The Gins51 C-terminal domain-containing protein from Thermoproteus belongs to the GINS family, whose members take part in DNA replication. The site considered here poses a mixed chemical problem. Its helices expose a greasy surface that includes Leu58, Ile62, Val66 and Leu73, and its strands add Ile109, Val111 and Phe155. Charged residues of both signs surround these: Glu85, Arg88, Asp134, Lys137 and Arg153. A binder must cover the greasy part closely and still place suitable charges at the rim.

Target sequence: MLGEIYAWLEAEMNAKLLAKPPAPSYAELVNRLNEELRRTALPPALEEGIRIQLARALASIIELRVRKIAAELYQGREPRDLTAEEERLWGSLKRVLEMPAKASGRYEIVVFLDKFPIISTSDFKQIGPFNKGDLAKIPTEDARELEAKGVVRRFKLT

The binder is a minibinder of 64 residues with three helices.

Starting binder, the first template: DDKRFLVDTLLGFAGQPRNILKYVSDALSNGDASSDDFADFFDTRLAEVAKRVEKKKKKKKKKK

Structure prediction before any mutation:
Amino acid sequence: MLGEIYAWLEAEMNAKLLAKPPAPSYAELVNRLNEELRRTALPPALEEGIRIQLARALASIIELRVRKIAAELYQGREPRDLTAEEERLWGSLKRVLEMPAKASGRYEIVVFLDKFPIISTSDFKQIGPFNKGDLAKIPTEDARELEAKGVVRRFKLT
Amino acid sequence: DDKRFLVDTLLGFAGQPRNILKYVSDALSNGDASSDDFADFFDTRLAEVAKRVEKKKKKKKKKK
């Protein structure tokens, strides 16, 4: 677990695109690391030293990932492998670019096939979280993407 | 132009590693982290930089 952060940092340093994060969110990763440190029952001075090094590594990861997100934005690409926090950030960036997002503003109804967390849609809205069977009206682009991942089934009225 | 200003905003945020490190250090020290708090940290810092970028954009547009 502790080595997982350094492996992630190395992956981010060596790749041009975002590497796969070891957890769905930064918060979940931090909580797992804190729990692991508690379980190992290290001497307090050693534990504090490890926390400092983990903080430095994770801050470096965040810096690298934000720079890569900037590159994706510049190239007009949709980044993959974002954490939940980065999905929210991406939504905020798209909000600033807002016009003419309405030119492609077709919406569809989907049904979620399983529980799914809060997401930022391409129209800069946060929606969710979702449970299995929940209906949502979302942009066609997002509906297509989620269907390709097997998360939703697209359901058009009439 | 808008895209370039947003790219500059993201790079400006990334260029403040002490702010990022301080937040991460506090999160690792407090023992319980929230995804909402992490997201709020990103949004807050990005919004501050974006306000400066938008202010510049409005001045530029007004002068043109």

In the starting complex, the binder's helix 1 lays Leu6, Val7 and Leu10 against the target's Val66, Leu73 and Leu93. Helix 2 sets Leu21, Val24 and Leu28 near the target's Ala55, and helix 3 brings Phe38 and Phe42 to the target's Tyr26, with Asp40 and Asp43 facing Arg88. All structures and all binding outcomes described below are computed; none has been measured.

## Step 1: Ala14 to His, Ala33 to Tyr, Ser35 to Phe

In the template, the binder's Ala14 lies on the target's Val66 and Arg67. Ala33 touches Ala27 and Val30, and its backbone hydrogen-bonds to Asn31. Ser35 hydrogen-bonds to Glu85. If these three mutations were made together, binding to the target would probably be badly compromised, so the template stays. The model places none of the new side chains reliably. Perhaps there is too little room for three larger groups, but the step cannot say which one matters.

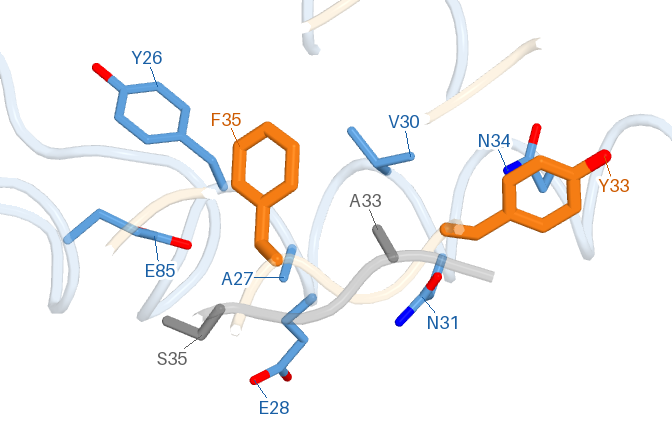
Ser35 to Phe and Ala33 to Tyr near the target's Tyr26, Ala27, Val30 and Glu85, with the old side chains in gray, the new ones in orange and the target's residues in blue. Each close-up shows one of several predicted models, with close polar atoms joined by dashes; some don't hold up in repeat predictions, and the text doesn't count them.

## Step 2: Leu21 to Met, Val24 to Phe

The binder's Leu21 covers the target's Ala55, Arg56 and Ala59, while Val24 sits on Ala55 and Leu58. With both mutations entered, predicted binding deteriorates relative to the template, which is kept. Met21 loses Ala59. Phe24 reaches further, to Tyr26, Val30 and Ile62, but the binder's Phe38 gives up Ala27 and Val30. The larger ring at 24 may be crowding Phe38 out of its place.

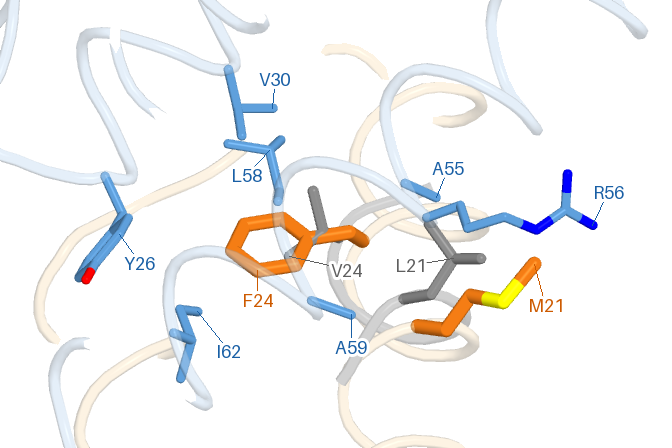
Val24 to Phe and Leu21 to Met beside the target's Tyr26, Val30, Ala55, Leu58 and Ile62.

## Step 3: Ser25 to Glu, Ser35 to Gly, Phe42 to Gly

Ser25 makes only marginal contact with the target's Ala55. Ser35 hydrogen-bonds to Glu85, and Phe42 rests on Tyr26, Ile62 and Glu85. The interface after this triple mutation is predicted to be far less stable, and the template is unchanged. No dependable contacts can be read for the new residues. Glycine has no side chain to replace the phenylalanine ring, which is a likely part of the loss, though the three changes are not separated.

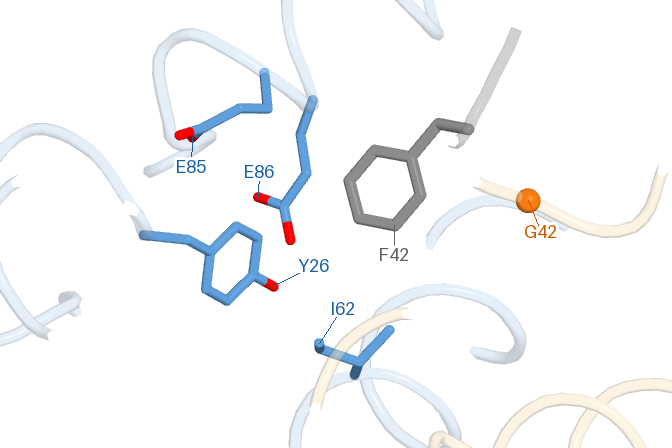
Phe42 to Gly facing the target's Tyr26, Ile62 and Glu85.

## Step 4: Leu28 to Phe, Ala47 to Phe

The binder's Leu28 touches the target's Val30, Leu33, Leu54 and Ala55, and its backbone hydrogen-bonds to Arg51. Ala47 has no lasting contact with the target. The predicted outcome of the pair is a more stable complex, and this variant becomes the template. Phe28 keeps its greasy neighbors and adds Arg51 and Leu58, while its backbone now bonds to Asn34. Phe47 meets Val111, Leu113, Arg153 and Phe155, and the binder's Lys51 and Glu54 also reach Phe155. The gain plausibly comes from more buried aromatic surface, at one position or both.

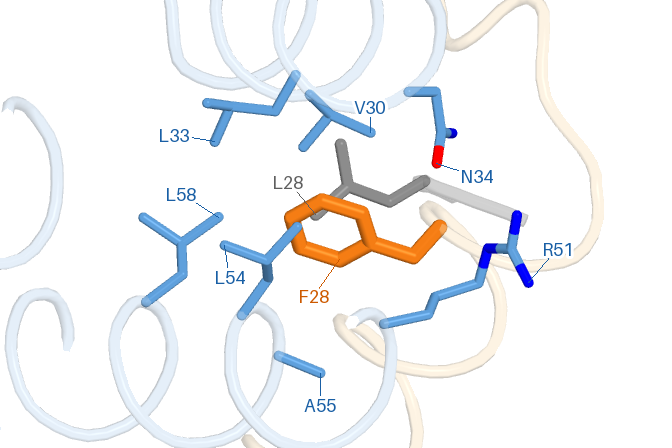
Leu28 to Phe among the target's Val30, Leu33, Arg51, Leu54 and Leu58.

## Step 5: Asp43 to Asn, Lys51 to Glu

Asp43 forms a salt bridge with the target's Arg88 and touches Gly133, but lies close to the like-charged Asp134. Lys51 lies against Arg153 and Phe155, close to the arginine's like charge. For this pair, binding is predicted to hold steady against the template, which is not replaced. Asn43 keeps Gly133 and loses the salt bridge; Glu51 keeps both its neighbors and gains a salt bridge with Arg153. The charge gains and losses may simply cancel.

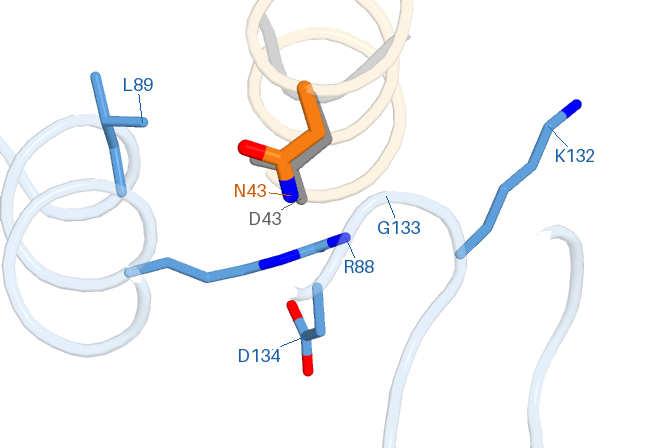
Asp43 to Asn near the target's Arg88, Lys132, Gly133 and Asp134.

## Step 6: Leu21 to Thr, Asp36 to Tyr

Leu21 again covers the target's Ala55, Arg56 and Ala59, and Asp36 forms a salt bridge with Arg88. If both mutations were made, binding would probably be compromised, and the template stands. Thr21 only grazes Arg56 and Ala59, and Tyr36 has slight contact with Arg88 and Lys115. The binder's Asp40 also loses its salt bridge with Arg88, and Lys51 loses Phe155. Less greasy cover and less negative charge beside Arg88 both fit the result.

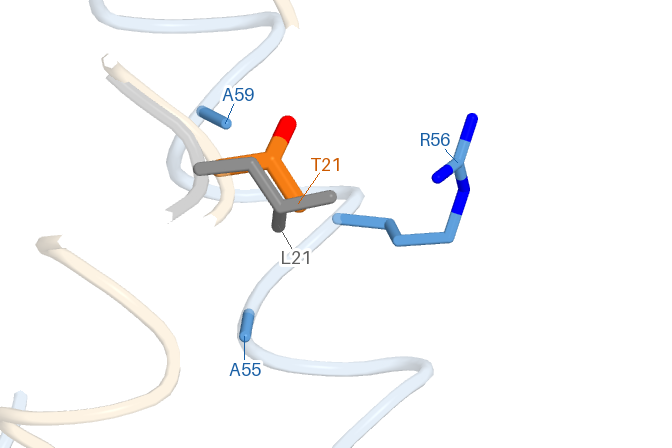
Leu21 to Thr over the target's Ala55, Arg56 and Ala59.

## Step 7: Phe28 to Tyr, Asp32 to Met

Phe28 fills a pocket formed by the target's Val30, Leu33, Arg51, Leu54, Ala55 and Leu58, with its backbone bonded to Asn34. Asp32 only brushes Asn31. Relative to the template, predicted binding deteriorates sharply, and the mutations are dropped. Tyr28 keeps Val30, Leu54 and Ala55 and touches Asn34, but loses the other contacts and the backbone bond. Met32 is as marginal as Asp32, and Ala33 loses Ala27. A polar hydroxyl probably suits this greasy pocket poorly.

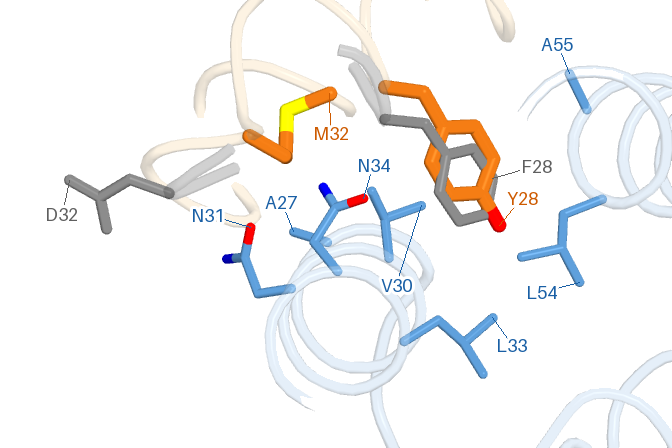
Phe28 to Tyr and Asp32 to Met near the target's Val30, Asn31, Leu33, Asn34 and Leu54.

## Step 8: Phe5 to Ile, Leu46 to Trp

The binder's Phe5 lies on the target's Ile109, Phe155 and Leu157; Leu46 has light contact with Leu89, Leu93 and Leu135. The interface with both mutations is predicted to be less stable, so the template remains. Ile5 touches only Phe155 and Lys156. Trp46 presses more firmly on its three leucines, and Thr9 gains Phe155, while Lys51 and Glu54 lose it. The smaller, non-aromatic Ile5 may cost more than Trp46 returns.

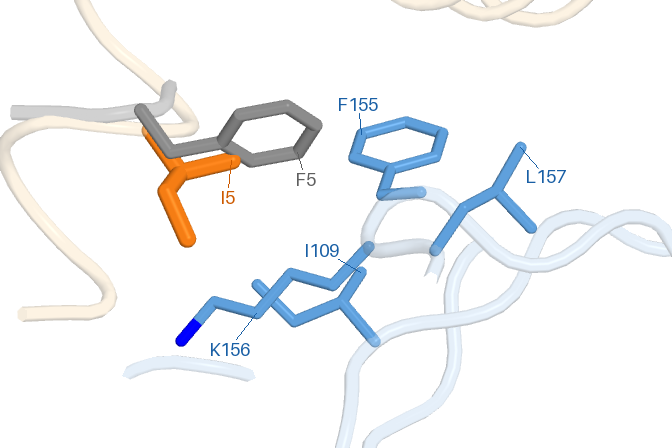
Phe5 to Ile near the target's Ile109, Phe155, Lys156 and Leu157.

## Step 9: Lys3 to Arg, Ala50 to Met

Lys3 lies against the target's Tyr74, and its side chain hydrogen-bonds to that residue's backbone. Ala50 touches Phe155. Together, these mutations are predicted to stabilize the complex, and they pass into the template. The Arg3 side chain bonds to the backbone of Leu73 and touches Tyr74 and Leu97. Met50 spans Val111, Leu135 and Phe155. Asp2 gains Val96, while Asp43 loses Gly133. Longer side chains covering more of the target is a reasonable explanation, without dividing the credit.

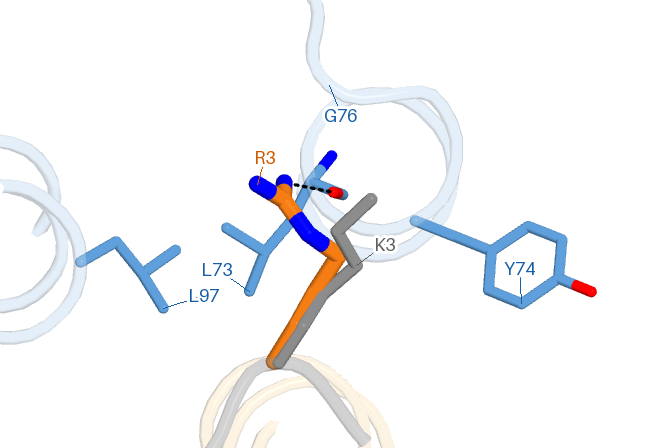
Lys3 to Arg beside the target's Leu73, Tyr74 and Leu97.

## Step 10: Val24 to Leu, Glu54 to Gln

Val24 now touches the target's Ala55, Leu58 and Ala59. Glu54 forms a salt bridge with Arg153, lies on Phe155, and hydrogen-bonds through its side chain to the backbone of Lys156. For this pair, binding is predicted to fall below the template, which is retained. Leu24 keeps its neighbors and adds Ile62. Gln54 keeps everything except the salt bridge, which a neutral side chain cannot form; that loss may matter most. Elsewhere, Met50 loses Val111 and Lys61 loses its hydrogen bond to the backbone of Thr158.

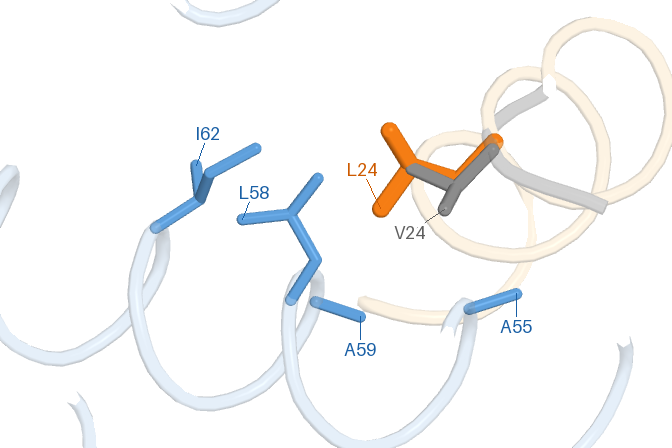
Val24 to Leu near the target's Ala55, Leu58, Ala59 and Ile62.

## Step 11: Ser34 to Ile, Lys51 to Ser

Ser34 only skims the target's Ala27, while Lys51 lies along Arg153 and Phe155. If these mutations were made, binding would probably be severely compromised; the template holds. Ile34 finds no lasting partner, and Ser51 keeps only faint contact with Arg153 and Phe155. Ala33 loses Ala27 and Val30, and Asp2 no longer lies against Lys137. Serine is probably too short to replace lysine's reach, though this alone hardly explains so large a drop.

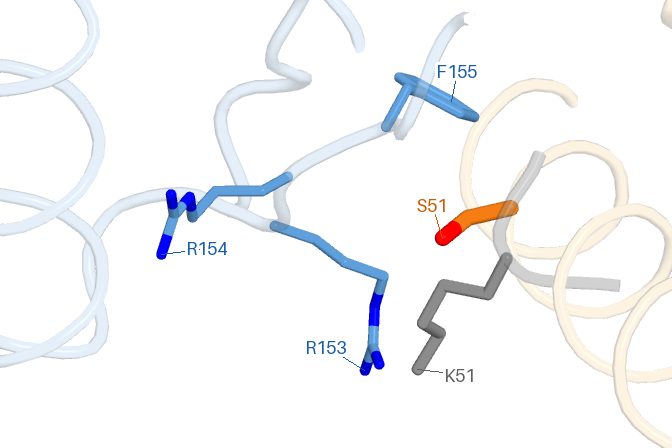
Lys51 to Ser near the target's Arg153 and Phe155.

## Step 12: Asp2 to Glu, Phe5 to Leu

Asp2 touches the target's Val96, Ile109 and Lys137 and forms a salt bridge with the lysine. Phe5 covers Ile109, Phe155 and Leu157. With this pair entered, predicted binding deteriorates relative to the template, which does not change. Glu2 keeps the salt bridge but exchanges Val96 and Ile109 for Leu157. Leu5 retains Leu157 alone. Met50 also loses Val111, and Glu54 loses Phe155. Leucine's smaller, non-aromatic side chain plausibly leaves Phe5's place underfilled.

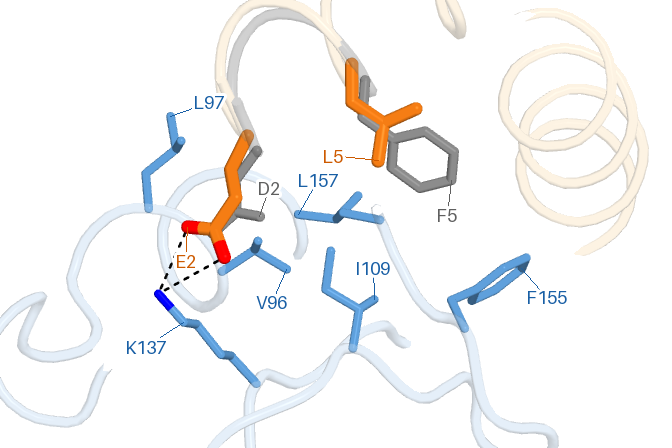
Asp2 to Glu and Phe5 to Leu near the target's Val96, Ile109, Lys137, Phe155 and Leu157.

## Step 13: Phe5 to Ile, Val24 to His, Lys51 to Phe

These three binder residues touch, in turn, the target's Ile109, Phe155 and Leu157; Ala55, Leu58 and Ala59; and Arg153 and Phe155. The interface after the triple mutation is predicted to be much less stable, and the template is kept. The new side chains have no trustworthy placement. A polar histidine among the greasy neighbors of position 24 may contribute, but the individual effects remain unresolved.

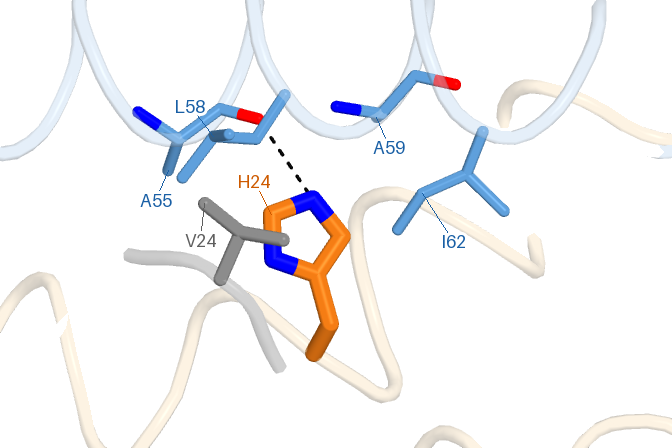
Val24 to His facing the target's Ala55, Leu58, Ala59 and Ile62.

## Step 14: Gly15 to Ser, Ser34 to Thr, Asp43 to Asn

Gly15 comes only marginally near the target's Arg67, and Ser34 near Ala27. Asp43 pairs with Arg88 but sits close to Asp134. The predicted outcome is a more stable complex, and all three mutations enter the template. Ser15 hydrogen-bonds to Arg67, and Thr34 is as marginal as Ser34. The Asn43 side chain bonds to the backbone of Lys132 and to Asp134, and touches Gly133. Neutral Asn43 probably relieves the repulsion from Asp134, at the price of the Arg88 salt bridge.

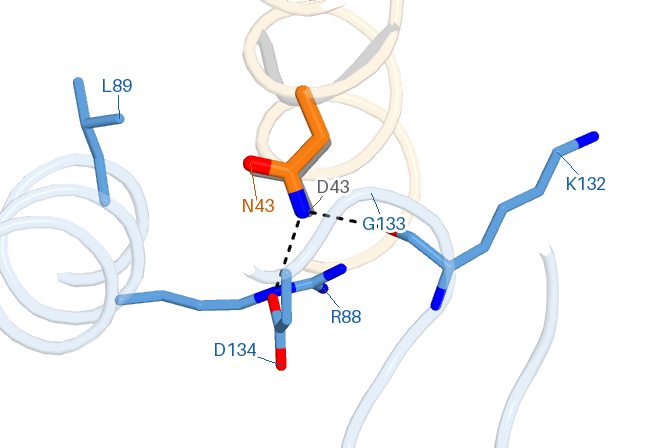
Asp43 to Asn near the target's Arg88, Lys132, Gly133 and Asp134, now in the later template.

## Step 15: Ala14 to Trp, Leu21 to Met

Ala14 rests on the target's Val66 and Arg67, and Leu21 on Ala55, Arg56 and Ala59. For these mutations, binding is predicted to drop below the template, which stays. Trp14 touches only Glu63, and Met21 loses Ala59. Nearby, Ser15 loses Arg67, Ile20 loses Ile62 and Val24 loses Ala59. The bulk of tryptophan may be pushing its surroundings away from the target.

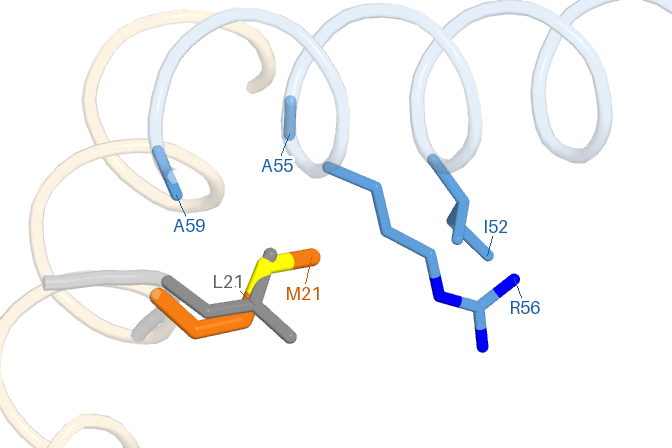
Leu21 to Met near the target's Ala55, Arg56 and Ala59.

## Step 16: Gly12 to Asp, Tyr23 to Phe

Neither Gly12 nor Tyr23 has a lasting contact with the target. If both were mutated, binding would probably still be compromised, and the template is unaltered. Asp12 and Phe23 make no contact either. Elsewhere, Asp2 loses Val96 and Ile109 and Ser15 loses Arg67, while Asp40 gains Lys132 and Met50 gains Ile109. The contacts do not explain why these two mutations have this effect.

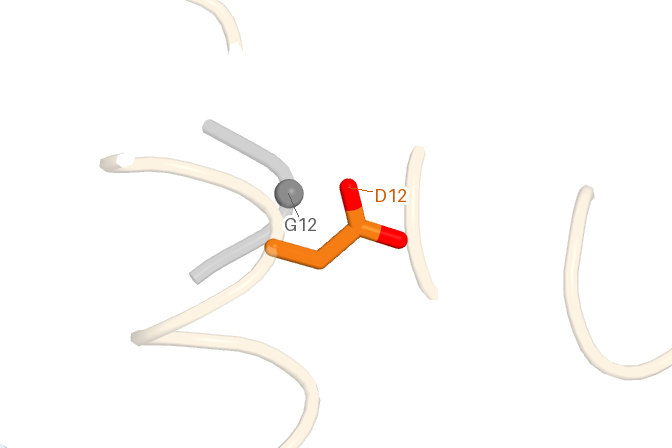
Gly12 to Asp, with no target residue close enough to be drawn.

## Step 17: Leu11 to Gln, Phe13 to Tyr

The binder's Leu11 touches the target's Ala70, and Phe13 touches Val66. Relative to the template, predicted binding deteriorates strongly, and neither mutation is adopted. Gln11 keeps only a trace of contact with Ala70, while Tyr13 still lies on Val66. Arg3 loses Tyr74, Ser15 loses Arg67 and Asp36 loses its salt bridge with Arg88. Both mutations add polarity on a greasy helix, a possible cause, though the local contacts change little.

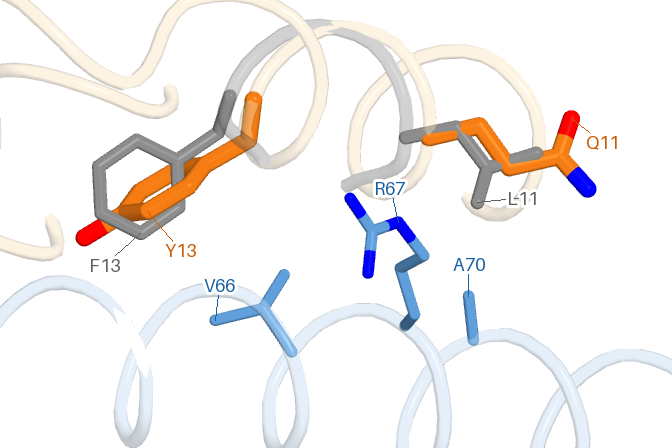
Leu11 to Gln and Phe13 to Tyr near the target's Val66, Arg67 and Ala70.

## Step 18: Ala14 to Asn, Phe28 to Leu

Ala14 covers the target's Val66 and Arg67; Phe28 fills the pocket around Val30, Leu33, Leu54 and Leu58. The interface with both mutations is predicted to be less stable, and the template remains. The Asn14 side chain turns to Glu63 and hydrogen-bonds to its backbone, leaving Val66 and Arg67. Leu28 loses its contacts with Leu58 and the Arg51 side chain, although its backbone bonds to both Asn34 and Arg51. The smaller, non-aromatic Leu28 probably fills the pocket less well.

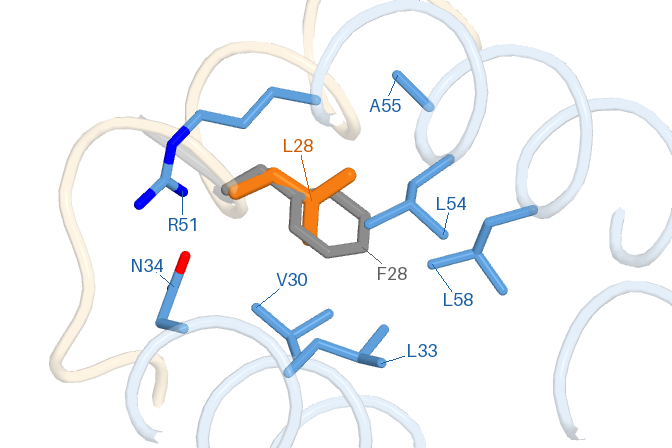
Phe28 to Leu among the target's Val30, Leu33, Asn34, Arg51 and Leu58.

## Step 19: Pro17 to Ser, Ala39 to Val

Pro17 comes only marginally near the target's Glu63, while Ala39 lies on Glu85 and Arg88. These mutations are predicted to leave the complex about as stable as before, and the template is not replaced. Ser17 hydrogen-bonds to Glu63, and Val39 keeps both of Ala39's neighbors. Against that, Ile20 loses Glu63, Asp40 its salt bridge with Arg88, and Asn43 its bond to Asp134. The new polar contact may be offset by those losses.

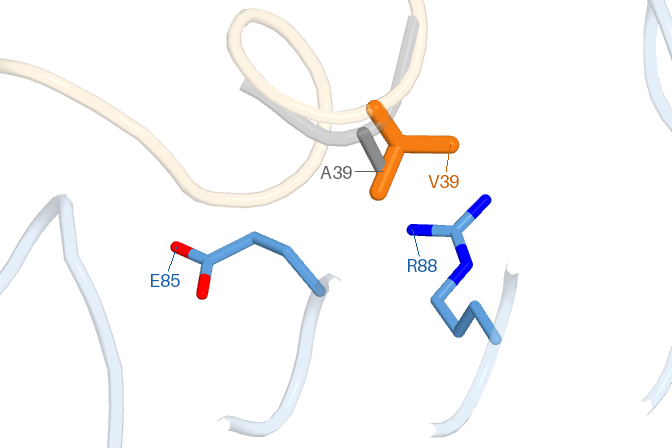
Ala39 to Val beside the target's Glu85 and Arg88.

## What this target wants from a binder

The best design is the template set in step 14. It is predicted to bind far better than the starting binder, from which it differs by Lys3 to Arg, Gly15 to Ser, Leu28 to Phe, Ser34 to Thr, Asp43 to Asn, Ala47 to Phe and Ala50 to Met.

Final binder: DDRRFLVDTLLGFASQPRNILKYVSDAFSNGDATSDDFADFFNTRLFEVMKRVEKKKKKKKKKK

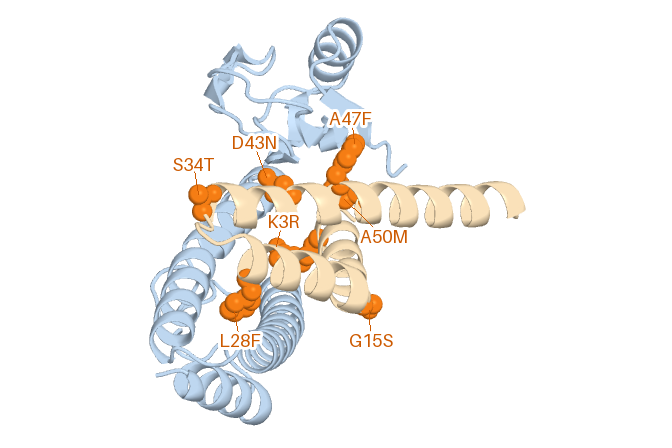
The whole final complex, with the target in pale blue, the binder in pale orange and the side chains that differ from the start as orange spheres.

The predictions favor a greasy core with well-matched sizes. Position 28 favors phenylalanine: tyrosine and leucine both fare worse there, each with a second mutation alongside. Position 5 also appears to want phenylalanine, since isoleucine and leucine accompany losses. Positions 47 and 50 reward large greasy side chains that reach the target's Val111 and Phe155.

Bigger is not always better. Position 24 keeps valine over phenylalanine, leucine and histidine, position 21 keeps leucine over methionine and threonine, and position 14 keeps alanine over histidine, tryptophan and asparagine. All of these were tested in combinations, so the individual costs remain uncertain.

At the rim, the predictions favor acids at positions 36 and 40 facing Arg88, at 54 facing Arg153 and at 2 facing Lys137, though no single salt bridge is shown to be essential. Position 43, beside Asp134, accepts neutral asparagine, with no change in one combination and a gain in another. Position 51 tolerates lysine or glutamate, while serine and phenylalanine appear only in variants that fare much worse. What to avoid, then, is polar groups in the greasy pockets, bulk where small residues already fit, and the loss of acids near the target's arginines.